# Designing a minibinder against a bacterial oxidoreductase-family protein

The target is a bacterial pyridine nucleotide-disulphide oxidoreductase dimerisation domain-containing protein.

Target sequence: MRYDFIPTAVFTDPSIGTVGYSEAQAREEFGEVAVYRSAFRPLKHTLSGSTERALVKLVVDTASDRVVGLHIVGQDAGEIVQGFAVAIKAGATKAVFDSTIGIHPTLAEEIVTLRNPVASPASALDI

Starting binder: SLEELIRLEREYFEVVARLAKEYQRLEREGGEVEAKAVADITYDALEMIAILSYLIRVERRNQ

Backbone model:
């Protein structure tokens, strides 16, 4: 079976977007993964009058360095994930993400500035 | 079944939307410990959506 990297979005408040592997699926498929998370306040909040934070999670296969999952909660999540889905389907590595200069101010710039992976704790479903 | 997977995916999208609103409220009110806990749960719910979306696609291919 193959994963197609089909992006999915729901336009709720806040919006939700996801593409690629979950952390659990990536561990099953690739073994060792690196996970990056950020909760950040988008600099565009003055336009909307909002101080809301966005949440992002990035899943990387450490053997190949490929980004294999991206999961977003926040304003414009669907538009952001759609753009990154192309890069992910094309096989972009974490190194490519890191070398990409973010457009300031955008919500999406956070995705190319994640530097410190989180520890890989047992999932909340492990008992 | 495909129908059950689609229902569960929709339910998890609703859960994430609620958790994200709760996160915003806790951040506004200065509840930093609770906000972090809600963000962590929100990340887990997002992961469940990715799993369900994949399983839905596999199930459709098996028709």
């Amino acid at each position: 079976m193959r994963y197609d990297f089909i992006p999915t979005a729901v336009f709720t408040d806040p919006s939700i977007g996801t593409v690629g592997y979950s952390e659990a699926q990536a561990r099953e498929e690739f073994g060792e993964v690196a996970v990056y998370r950020s909760a950040f306040r988008p600099l565009k909040h003055t336009l909307s009058g909002s101080t809301e934070r966005a949440l992002v999670k990035l899943v990387v296969d450490t053997a190949s360095d490929r980004v294999v999952g991206l999961h977003i909660v926040g304003q414009d999540a669907g538009e952001i994930v759609q753009g990154f889905a192309v890069a992910i389907k094309a096989g972009a590595t974490k190194a490519v993400f890191d070398s990409t200069i973010g457009i300031h101010p955008t919500l999406a710039e956070e995705i190319v500035t994640l530097r410190n992976p989180v520890a890989s704790p047992a999932s909340a479903l492990d008992i | 079944s495909l129908e059950e997977l689609i229902r569960l995916e929709r339910e998890y999208f609703e859960v994430v939307a609620r958790l994200a609103k709760e996160y915003q409220r806790l951040e506004r009110e200065g509840g930093e410990v609770e906000a972090k806990a809600v963000a962590d749960i929100t990340y887990d719910a997002l992961e469940m959506i990715a799993i369900l979306s994949y399983l839905i696609r596999v199930e459709r291919r098996n028709q």

All structures and binding changes here are computed predictions, not experimental observations.

## Round 1: Q to N at position 24

Replacing Q with N at position 24 is predicted to be beneficial. Both residues lie against target E52 and hydrogen-bond to the backbone of target R53, but asparagine also packs against R53. The shorter amide may let this loop sit closer. This design becomes the incumbent, the best so far.

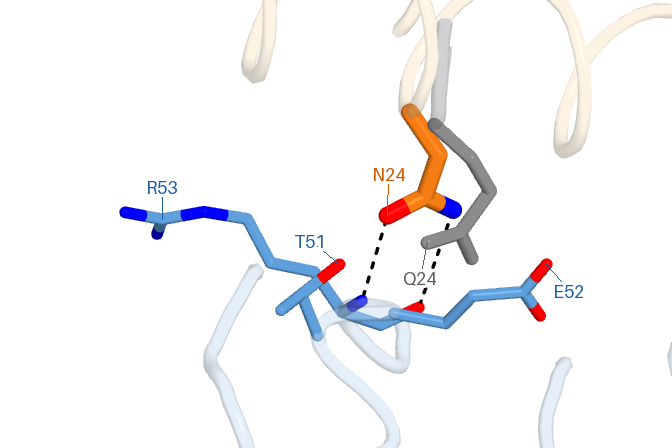
Q (gray) to N (orange) at position 24, with target T51, E52 and R53 (blue). Each close-up shows one of several predicted models, with close polar atoms joined by dashes; only those that persist from model to model count as bonds in the text.

## Round 2: Y to R at position 43, E to D at 47, I to E at 51

With these replacements together, computed binding goes down sharply. The incumbent's Y43 rests against target R37, L55 and K57, its E47 pairs with K57, and its I51 touches target Q25. The variant cannot be placed reliably, so its contacts offer no explanation, though arginine might be repelled by this positive patch.

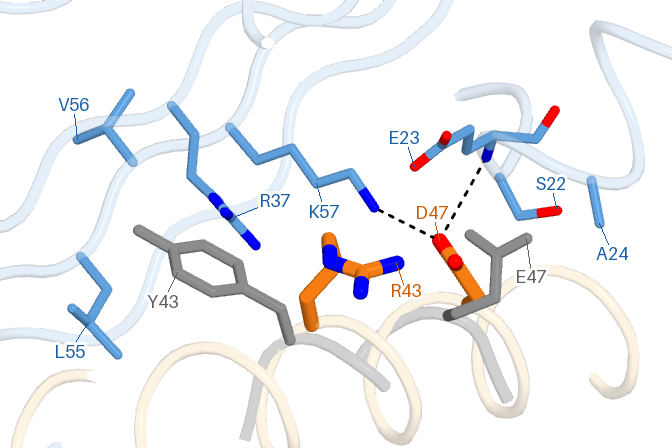
Y to R at position 43 and E to D at 47, with target S22, R37, L55 and K57.

## Round 3: I to E at position 51

Taken alone, I to E at position 51 raises computed binding. Glutamate keeps the contact with target Q25 and adds a hydrogen bond to target S22, which isoleucine's side chain cannot make. A polar group seems to suit this spot, and E51 is kept.

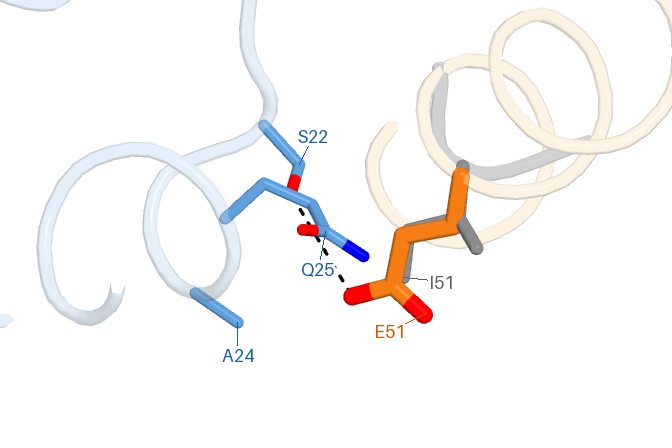
I to E at position 51, with target S22, A24 and Q25.

## Round 4: Y to L at position 43

Y to L at position 43 is predicted to be strongly deleterious. Leucine still touches target L55 and K57, but loses tyrosine's packing against target R37 and its hydrogen bonds to the backbone of target S38 and V56. Hydrophobic bulk apparently cannot substitute for a ring tipped with a hydroxyl. Y43 stays.

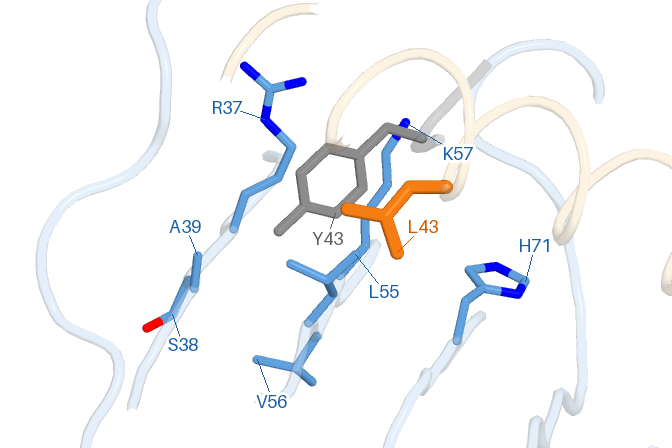
Y to L at position 43, with target R37, S38, L55, V56 and K57.

## Round 5: N to Y at position 24, R to K at 61

Computed binding falls steeply with this pair. Binder Y24 retains asparagine's contacts and adds target P14, while binder K61 loses arginine's salt bridge to target D4. Either crowding by the ring or the missing bridge could be responsible. Neither replacement is kept.

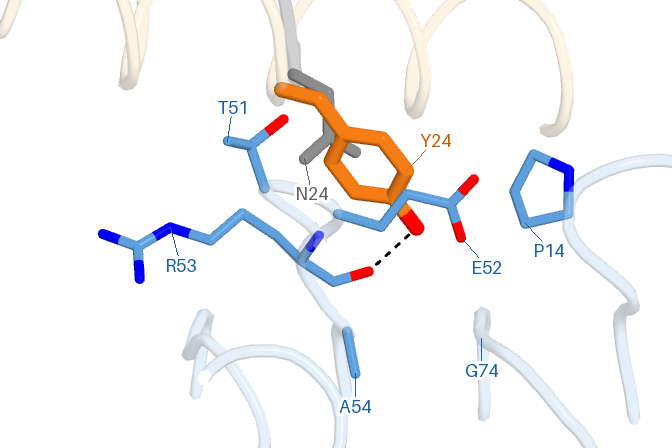
N to Y at position 24, with target P14, E52 and R53.

## Round 6: Y to H at position 54

Histidine at position 54 is predicted to be neutral. It gives up tyrosine's hydrogen bond to target R2, stays against target Y3 and picks up target M1 and Q25. The gains and losses may cancel, and the incumbent stands.

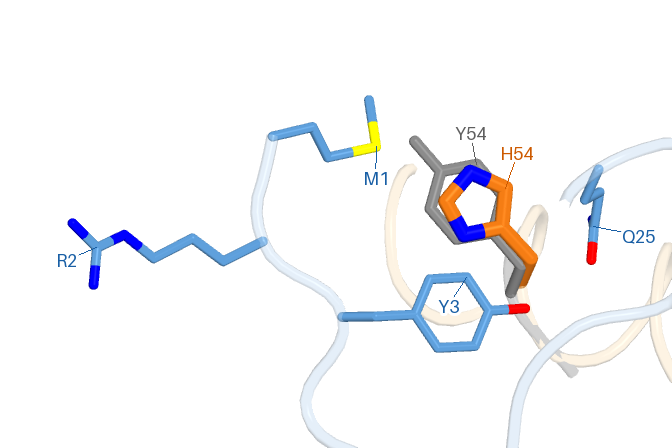
Y to H at position 54, with target M1, R2, Y3 and Q25.

## Round 7: L to N at position 46

L to N at position 46 sends computed binding far down. Leucine sits against target V73, whereas the variant has no dependable bound arrangement. Burying an amide on a hydrophobic surface probably costs hydrogen bonds to water without replacing them. L46 stays.

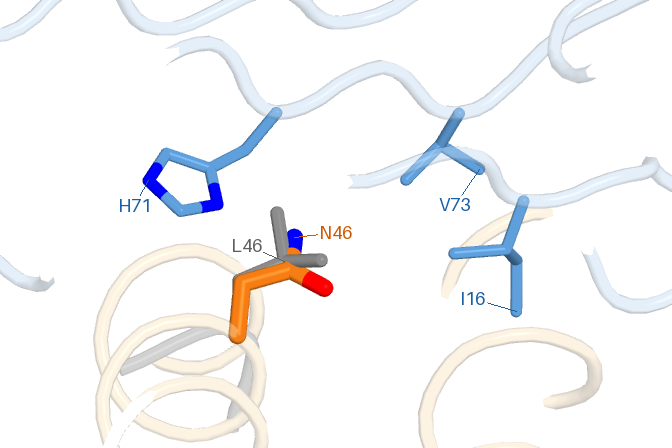
L to N at position 46, overlaid on the incumbent's pose, with target I16, H71 and V73.

## Round 8: I to A at position 41, E to D at 47

Computed binding goes up with these replacements, and both join the incumbent. Binder position 41 makes no lasting target contact either way. Binder D47 keeps glutamate's salt bridge to target K57 and contact with target S22, but loses its backbone hydrogen bonds to target E23 and A24, while remaining near E23's negative charge. Elsewhere, binder D40 regains a salt bridge to target R37.

Neither replacement can be credited separately. However, with D47 and E51 now both accepted, R43 looks the likeliest cause of the drop in round 2.

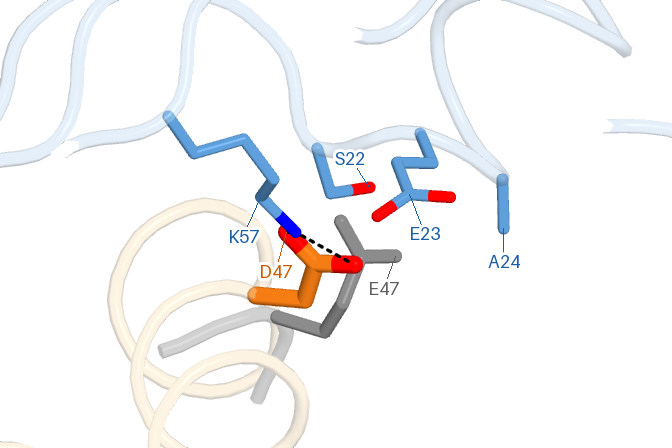
E to D at position 47, with target S22, E23, A24 and K57.

## Round 9: F to I at position 13

F to I at position 13 leaves computed binding about level. The ring spans target T8, V10 and I16, while isoleucine reaches only V10. Gains elsewhere, including a salt bridge from binder E27 to target R53, may compensate. The incumbent keeps F13.

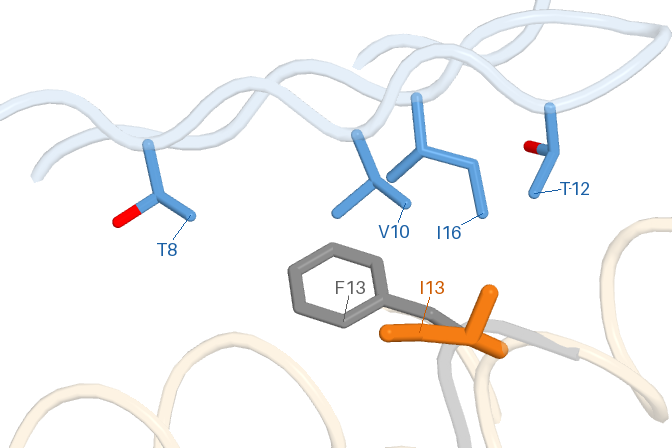
F to I at position 13, with target T8, V10 and I16.

## Round 10: V to L at position 16, L to A at 46, E to K at 51

This combination is predicted to be highly deleterious and is dropped. In the incumbent, V16 touches target I16 and V73, L46 touches target H71 and V73, and E51 hydrogen-bonds to target S22. The variant's placement is uncertain. Lost hydrophobic packing at position 46 would fit round 7, but any of the replacements could contribute.

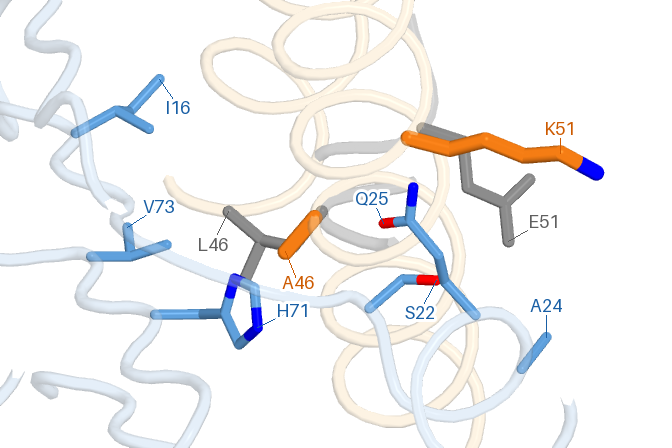
E to K at position 51 and L to A at 46, with target S22, Q25, H71 and V73.

## Round 11: F to A at position 13, D to T at 47, E to L at 51

These replacements bring a large fall in computed binding, so the incumbent stands. Binder A13 retains only target V10, binder T47 lacks the salt bridge to target K57, and binder L51 lacks the hydrogen bond to target S22. Removing both acidic groups is a plausible cause, though the lost ring may also matter.

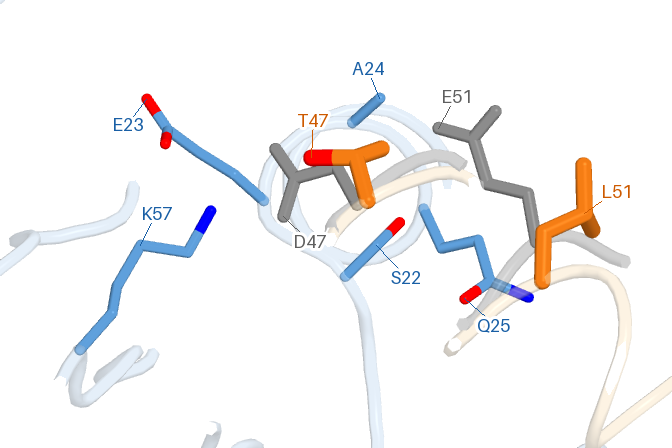
D to T at position 47 and E to L at 51, with target S22, Q25 and K57.

## Round 12: A to Q at position 50

Computed binding goes down when Q replaces A at position 50. Alanine touches only target S22; glutamine also reaches target H71 and hydrogen-bonds to target T18 and the backbone of target G20. The richer contacts do not explain the loss, though burying a larger polar group may cost more than it returns. A50 stays.

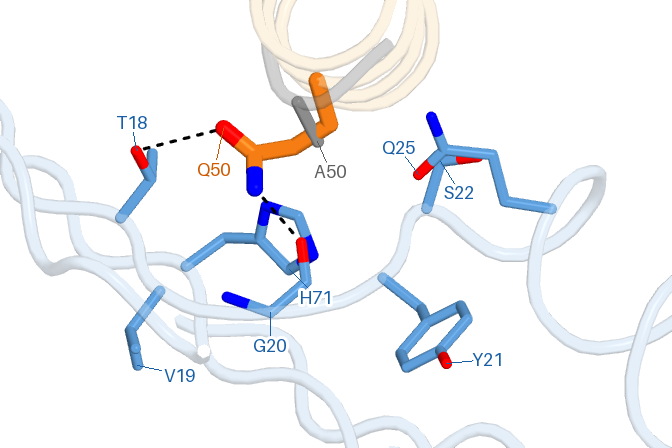
A to Q at position 50, with target T18, G20, S22 and H71.

## Round 13: A to I at position 17

A to I at position 17 is predicted to be neutral and is not adopted. Alanine only grazes the target, while isoleucine packs against its T12 and I16. Binder F13, A20 and K21 each lose some packing, perhaps offsetting the gain.

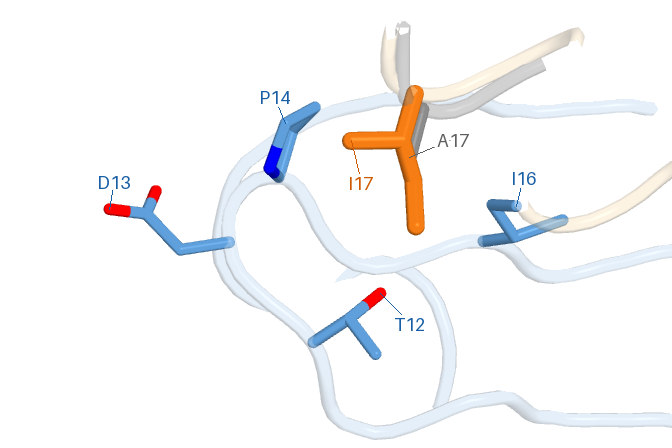
A to I at position 17, with target T12, D13, P14 and I16.

## Round 14: D to Q at position 47

With Q for D at position 47, computed binding drops greatly. The salt bridge to target K57 disappears and the binder shifts, leaving glutamine just brushing target R37. Together with round 11, this suggests that a negative charge here helps hold the binder in place. D47 stays.

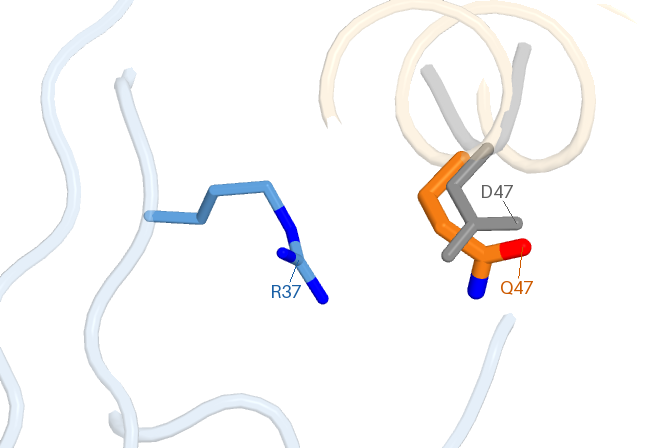
D to Q at position 47, with the old binder overlaid on the new pose and target R37 drawn.

## Round 15: F to I at position 13, K to R at 21, E to D at 29

Computed binding is essentially unchanged by this set, and the incumbent remains. Binder I13 again touches only target V10. Binder R21 keeps lysine's hydrogen bond to the backbone of target D13 but loses its packing and salt bridge, while position 29 has no stable contact before or after. The bridge from binder E27 to target R53 returns, possibly balancing the losses.

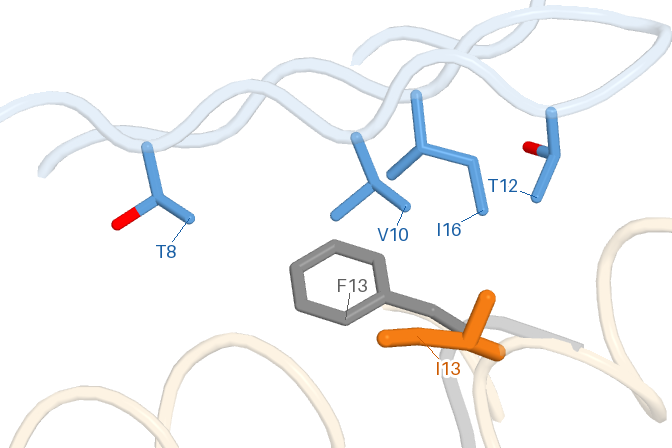
F to I at position 13, with target T8, V10, T12 and I16.

## Round 16: F to I at position 13, A to I at 17, D to L at 40

Together these replacements are predicted to be beneficial, and all are kept. Binder I13 retains only target V10, binder I17 gains packing against target T12, and binder L40 merely skims target R37, where aspartate made a salt bridge. Elsewhere, binder L46 gains target I72. Each isoleucine alone is predicted to be neutral and L40 is never tried alone, so the gain could come from L40 or from the combination.

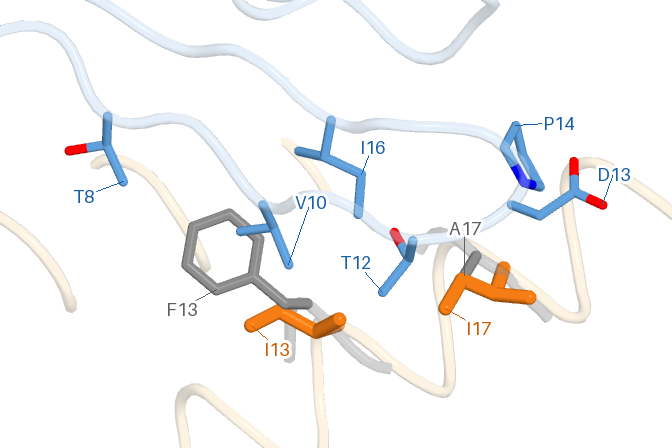
F to I at position 13 and A to I at 17, with target V10, T12 and I16.

## What this target wants from a binder

The round 16 design is the best overall, with computed binding far above the start. It carries the new residues I13, I17, N24, L40, A41, D47 and E51.

Final binder: SLEELIRLEREYIEVVIRLAKEYNRLEREGGEVEAKAVALATYDALDMIAELSYLIRVERRNQ

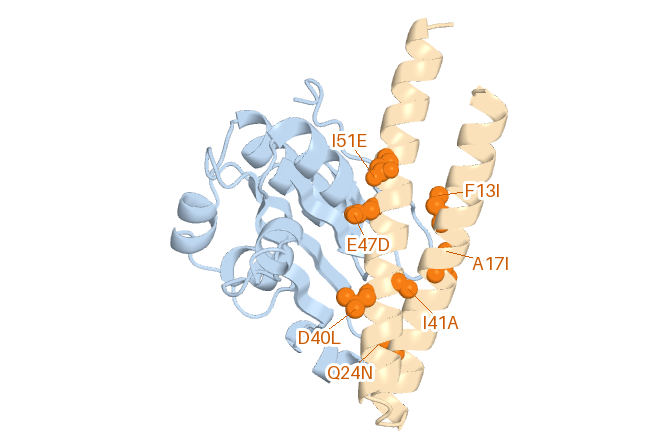
The final complex, with the target pale blue, the binder pale orange and side chains changed from the start as orange spheres.

The predictions point most firmly to the binder's second helix. They favor tyrosine at 43, to pack against the target's strands and hydrogen-bond to their backbone, and a hydrophobic leucine at 46, against target V73. They also favor acidic residues at 47, for target K57, and at 51, for target S22, with a small alanine at 50.

On the first helix, the predictions favor asparagine at 24, beside the backbone of target R53. Hydrophobic residues at 13, 16 and 17 cover target V10, T12, I16 and V73, with some latitude in size at 13 and 17.

The changes to avoid, on these predictions, are losing the tyrosine at 43, making 46 polar, removing the charge at 47 and enlarging 50 to glutamine, even though that last replacement adds contacts.